# A nanobody against a Flavobacteriales acyl-CoA thioesterase

The target is an acyl-CoA thioesterase from a Flavobacteriales bacterium, possibly one domain of the full protein. The site considered here lies around a helical stretch near its C-terminus, with neighbouring loop and strand residues.

Target sequence: MNRYKYHTAVEIRFSDIDSLGHVNNAVYLTYMENARFRFFEETFGRAINWETEGLIVARAEVNYVKPVYLKDTLVVYTGITRIGRSSFDIGYTLVVKREGKEVEVANGTTVLVCYSYADQRSIPIPDHWLPKLNMFEGVLAE

The binder is a 114-residue nanobody, numbered sequentially along its chain rather than by an antibody scheme.

Starting sequence: QVQLQESGGGLVQAGGSLRLSCAASGSIPSDALMGWYRQAPGKQREFVAISGRRRILYAGSVKGRFTISRDNAKNTVYLQMNSLEPEDTAVYYCNVLTPYGEYWGQGTQVTVSA

A model of the two together, with the target as the first chain:
Amino acid sequence: MNRYKYHTAVEIRFSDIDSLGHVNNAVYLTYMENARFRFFEETFGRAINWETEGLIVARAEVNYVKPVYLKDTLVVYTGITRIGRSSFDIGYTLVVKREGKEVEVANGTTVLVCYSYADQRSIPIPDHWLPKLNMFEGVLAE
Amino acid sequence: QVQLQESGGGLVQAGGSLRLSCAASGSIPSDALMGWYRQAPGKQREFVAISGRRRILYAGSVKGRFTISRDNAKNTVYLQMNSLEPEDTAVYYCNVLTPYGEYWGQGTQVTVSA
């Protein structure tokens, strides 16, 4: 599994659970989104002006490895896996702690496109984002 | 502690070239990135170029004109600046970037006359 450098806990809610006692597959995307926002907040902070600099999710991919249950403690590892001209990819590894060990329950990728709302089009990655994206590209926890 | 020493700044006419050097001393973390920023009078310090672990990245305004290179044996990073414009006038700072913080040089002045 890819243990990206950044990670955060993500809350599992009762409403996430289907009638069979497992987290609904569509909710994994919400866990990834929560982790992505925390990653940006903690690594980019005030460097991003959300009023003028936007991100659009162009594609999301999830591989479901094992079921997730309400009692699990969910942690999402988040990192940069590709930097393009107007887009970059975020990788996710979702793990739970079971019997004192981390168990991979899912992994995924989102493609994010830099977007100008003023111009209503994709734009190159803003220059002031580049050092932080570069710092986290391909960086794994030891 | 990392200490950074820039050199190579100066006065040059528009269209000219300069090469900046930055030598690092002290312990540099193996995962550290080396790069260049600049600050023009009355403006915020801005990113110029970084020699990353997997790839080199440039600010849009310098791409195609500036080239960063790194000599890991000498802990030295270079910035070759070609086709200089008056808007490139700034103090250029060497930077070492880690996940835990940054180290800065004292800066070297670059002045591009029309």

All structures and binding effects here come from computation, and none is a measurement. Each variant is compared with the parent sequence, meaning the best design so far. Swaps always refer to the binder, which starts out with no reliable placement on the target.

## The three CDR loops

The variant I28L/P99I leaves predicted affinity about level. It exchanges similar aliphatic side chains in CDR1 and replaces a rigid CDR3 proline with a branched hydrophobic residue. Neither parent nor variant docks convincingly, so there are no dependable contacts to compare, and the parent is retained.

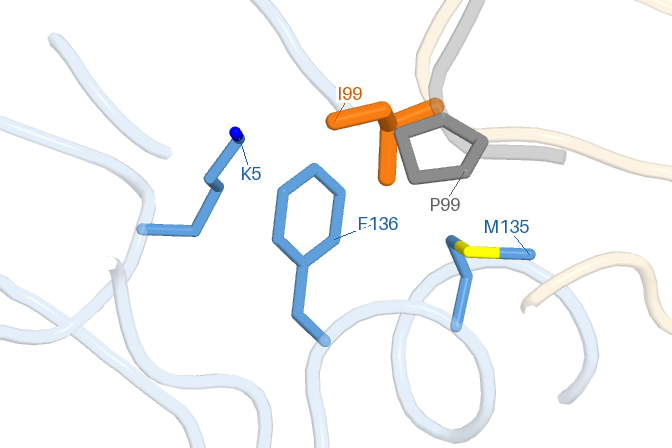
P99I is shown near target K5, M135 and F136, with the old side chain gray, the new one orange and target residues blue. Dashes in these pictures mark polar contacts in a single prediction; the text counts only contacts that most of the models share.

R55F/A59K comes out behind in the prediction and is dropped. Within CDR2, one position trades positive charge for an aromatic ring while another gains a long, charged side chain. With placement still uncertain, the cause is unclear.

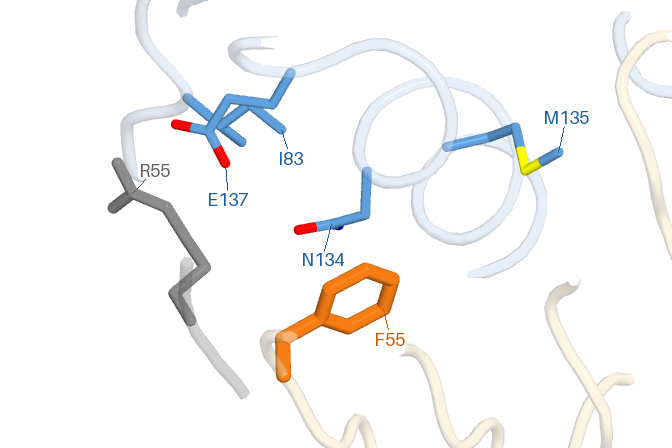
R55F is shown with target I83, N134, M135 and E137.

The single swap L97E is predicted to be damaging and is also dropped. A carboxylate is costly to bury, so this CDR3 position may need its hydrophobic leucine, although neither model is reliable enough to show that.

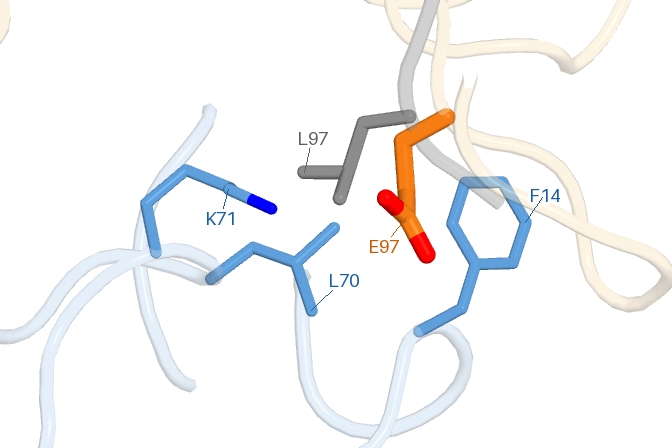
L97E is shown with target F14, L70 and K71, with the old binder laid onto the new pose.

R54A/A59Y is predicted to be tolerated, with no real gain. Removing an arginine and adding an aromatic ring in CDR2 leaves the binding mode unresolved, and the parent stays.

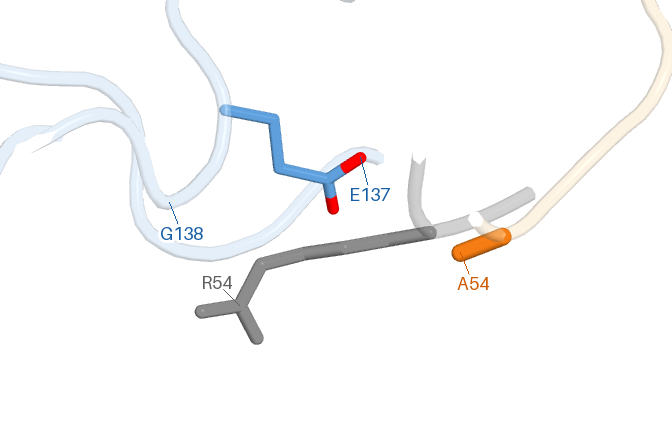
R54A is shown beside target E137 and G138.

With L33I/R53W, the modelled interaction is essentially unchanged. The branch point of a CDR1 side chain moves, and a CDR2 arginine becomes a bulky tryptophan. Neither swap is kept, and tolerance in such an uncertain complex says little about a well-formed interface.

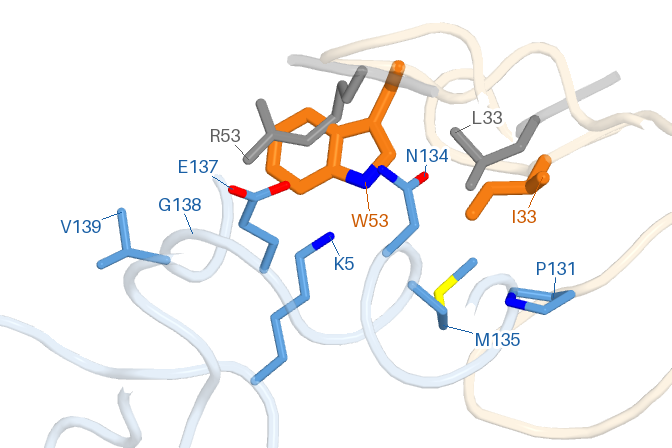
L33I and R53W are shown among target residues including K5, P131, N134, M135 and V139.

## CDR3 and the CDR2 face

Y100F/G101N comes out ahead in the prediction and becomes the parent sequence. The binder now has a credible placement, yet neither F100 nor N101 keeps a consistent contact with the target, so their contacts do not explain the gain. Losing a hydroxyl and a flexible glycine could change the shape CDR3 prefers, but the two effects cannot be separated.

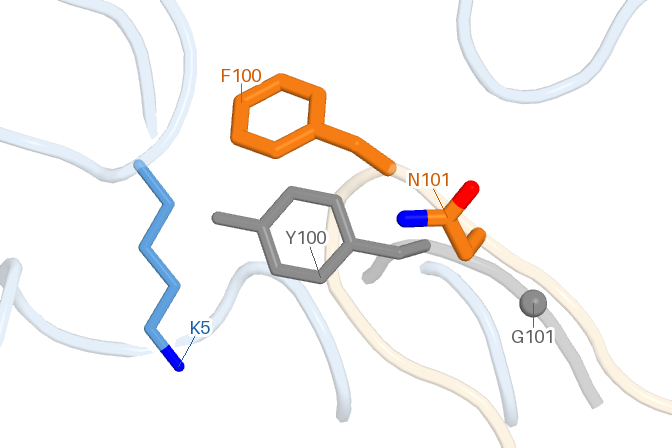
Y100F and G101N are shown with target K5.

Predicted affinity falls with I50F/F100L, which is discarded. In the parent, I50 in CDR2 rests against target P131, while F100 has no persistent partner. The variant cannot be placed reliably. A phenyl ring may be too large to fit beside the proline, though the swaps are not tested singly.

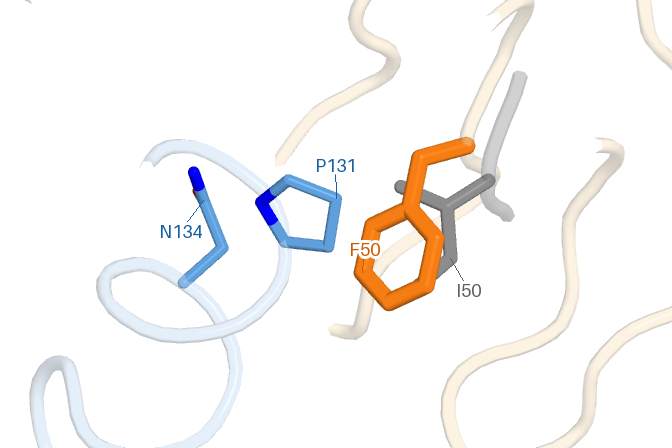
I50F is shown next to target P131 and N134.

T98K/F100L brings neither a predicted gain nor a loss, and the parent stays. CDR3 position 98 only grazes target M135 as either threonine or lysine, and L100 brushes target E42. Elsewhere, binder I50 meets target N134, while binder R55 forms a backbone hydrogen bond with N134 and lies against target E137. Binder R53 is no longer close to the like charge of target K5, but the salt bridge from binder E102 to target K132 is lost, so these shifts may cancel. Leucine's acceptability here suggests that I50F was the trouble in the previous variant.

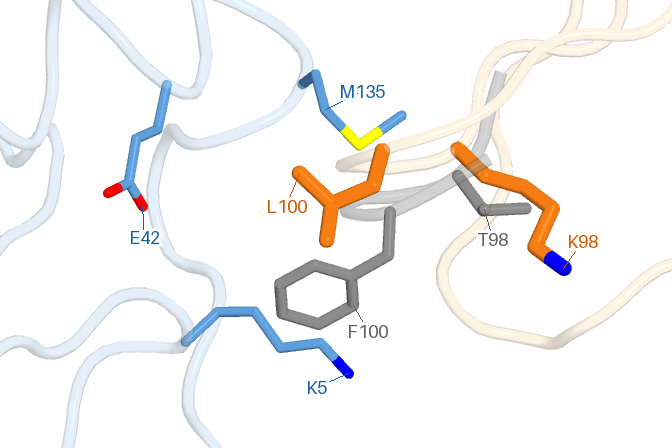
T98K and F100L are shown with target K5, E42 and M135.

## CDR1 and CDR2 along the target helix

For L33G/R55N, the modelled interaction gets weaker, and the variant is set aside. The parent's L33 lies against target N134 and M135, while R55 lightly contacts target I83, N134 and E137. Glycine removes the packing side chain altogether, and asparagine is shorter than arginine and uncharged. Either change could account for the binder losing its defined position.

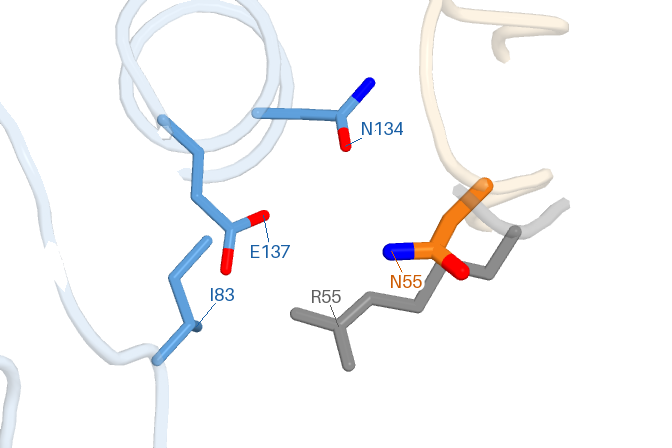
R55N is shown with target I83, N134 and E137.

I50R/R53Q gives a large predicted loss and is rejected. Glutamine would remove the like-charge pairing of binder R53 with target K5, but arginine puts a long, charged group where I50 meets the nonpolar ring of target P131. No dependable placement remains. A mismatch at position 50 is plausible, especially after the I50F variant, though R53Q may contribute.

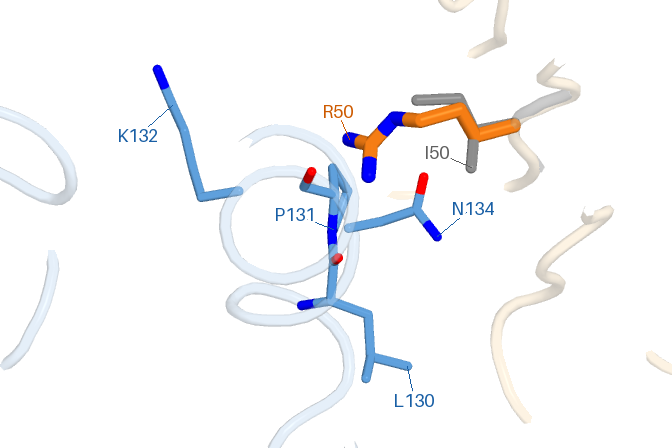
I50R is shown with target L130, P131, K132 and N134, with the variant laid onto the earlier design's pose.

L33V/G52E falls far behind in the prediction and is not kept. In the parent, L33 contacts target N134 and M135, and G52 in CDR2 just reaches N134. The variant's binding mode is uncertain. Valine has less reach than leucine, and glutamate may force bulk and charge into a space that suits glycine.

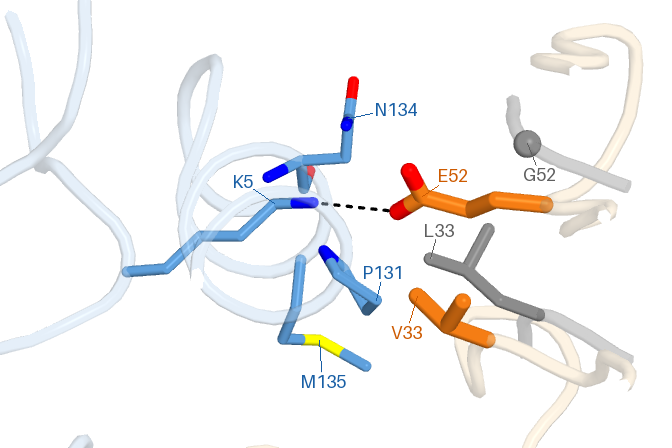
L33V and G52E are shown with target K5, P131, N134 and M135.

With L57S/P99I, predicted affinity rises sharply, and both swaps enter the parent sequence. In CDR2, L57 lies against target L130 and N134; serine keeps the L130 contact and hydrogen-bonds to N134, a good match for that polar amide. In CDR3, isoleucine keeps the proline's contacts with target M135 and F136 and also reaches target K5.

Neighbouring residues adjust too. Binder I50 now touches target N134, and binder R55 rests against target I83. Binder R53 leaves target K5 and hydrogen-bonds to the backbone of target M135, while the salt bridge from binder E102 to target K132 disappears. Neither swap can take sole credit: P99I made no difference alongside I28L, but that was in a binder with no settled placement.

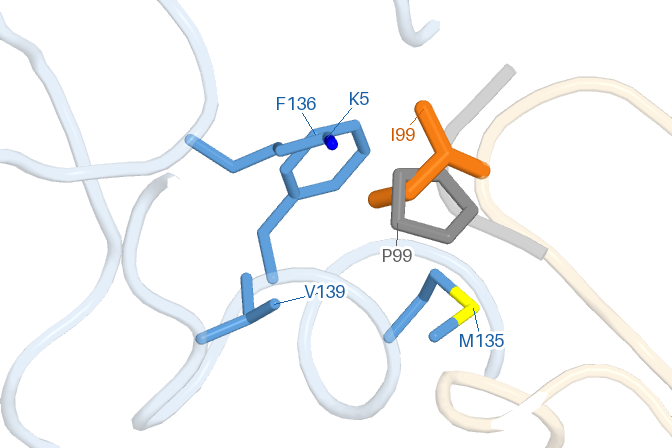
P99I is shown with target K5, M135, F136 and V139.

## Positions 100 and 56

F100R is predicted to be tolerated, without improving on the parent, which is retained. Neither side chain holds a lasting contact with the target, which probably explains why aromatic and charged residues fare alike here.

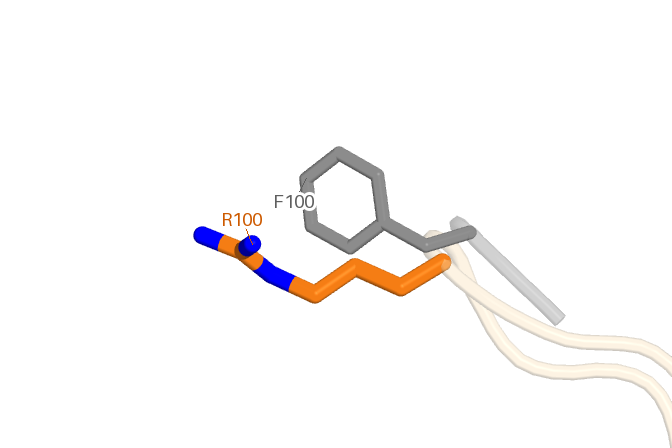
F100R is shown, with no target residue close enough to be drawn.

The swap I56E is predicted to be advantageous and is carried forward. Neither isoleucine nor glutamate at this CDR2 position engages the target consistently, so direct contacts do not explain the result. An acidic residue following three arginines might help the loop's conformation or charge balance, but that is conjecture.

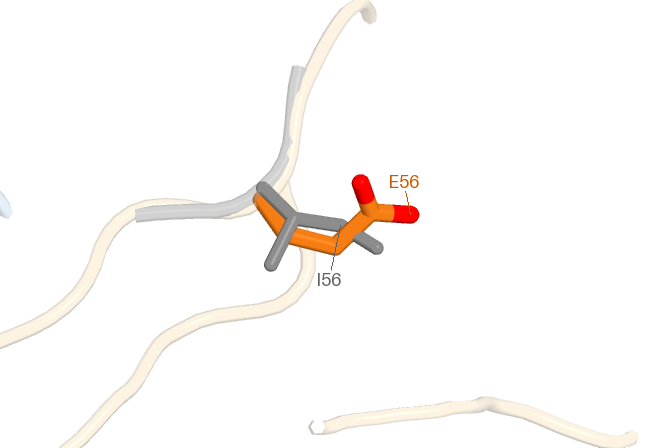
I56E is shown, with no target residue near enough to appear.

## The contacts around target N134

On its own, L33V weakens the modelled interaction and is dropped. Leucine spans target N134 and M135, whereas the shorter valine retains only M135. This isolates a cost of shortening position 33, probably through lost packing. The drop is smaller than with L33V/G52E, hinting that G52E added to that loss, although the parents differ.

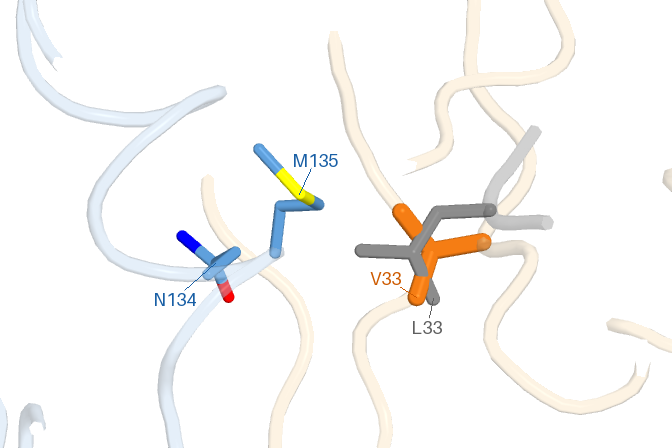
L33V is shown with target N134 and M135.

L33F/S57L comes out behind in the prediction, so the parent stands. F33 still contacts target N134 and M135. L57 lies against target L130 and N134 but cannot make the serine's hydrogen bond. Binder R55 gains a hydrogen bond to N134, and binder L97 reaches target K132. However, binder F47 loses target L130, binder I50 loses N134, and binder R53 loses target V139. The bulkier pair may nudge the surfaces out of register, though the share of each swap is unknown.

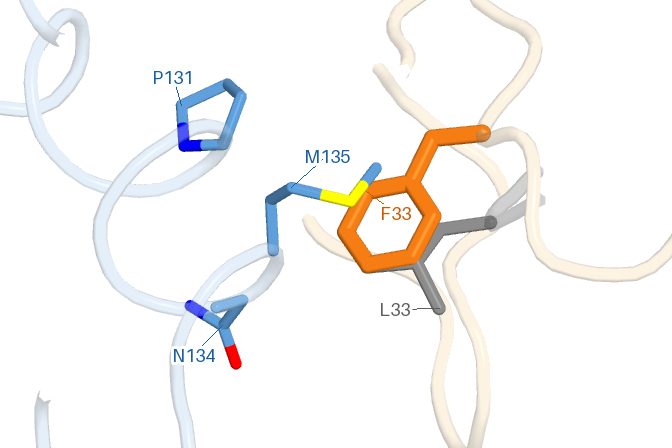
L33F is shown with target P131, N134 and M135.

## The resulting complex

The best design overall carries I56E/L57S/P99I/Y100F/G101N. It comes out far ahead of the starting sequence in the prediction, and its interface is modelled with confidence.

Final sequence: QVQLQESGGGLVQAGGSLRLSCAASGSIPSDALMGWYRQAPGKQREFVAISGRRRESYAGSVKGRFTISRDNAKNTVYLQMNSLEPEDTAVYYCNVLTIFNEYWGQGTQVTVSA

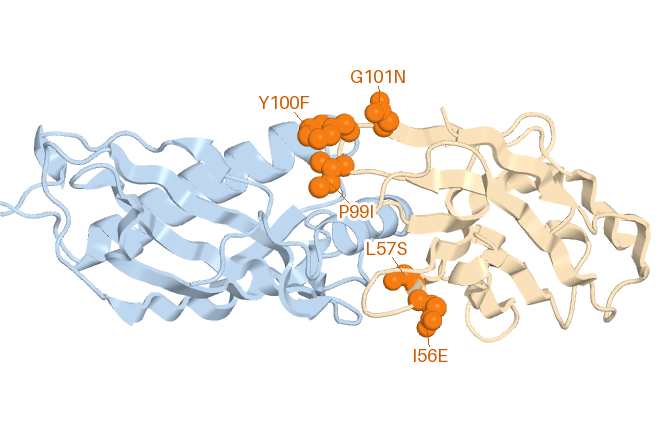
The whole final complex is shown with the target pale blue, the binder pale orange and the side chains that differ from the start as orange spheres.

## What this target wants from a binder

The predictions favor a hydrophobic surface fitted closely to the target's helical stretch. Binder L33 covers target N134 and M135, I50 meets P131 and N134, L97 meets P131 and M135, and I99 reaches K5, M135 and F136. Medium-sized aliphatic side chains appear to suit these positions, with the most direct evidence at 33 and 97. The binder's framework residue F47 adds an aromatic contact with target D127, L130 and P131.

Polar partners complete the modelled interface. At binder position 57, the favored design has a small serine that hydrogen-bonds to target N134. Binder R53 bonds to the backbone of target M135 and touches V139, R54 lies against E137, and R55 forms a salt bridge with E137 while contacting I83. Binder A59 rests on target D127, and G60 makes a backbone hydrogen bond with it. Glutamate is favored over isoleucine at binder position 56 despite lacking a steady contact, while position 100 accepts varied side chains.

The predictions argue against shortening L33 or putting an acid at 97. On the weaker evidence of paired swaps, they also disfavor bulk or charge at 50, glutamate at 52, replacing R55, and enlarging 33 and 57 together.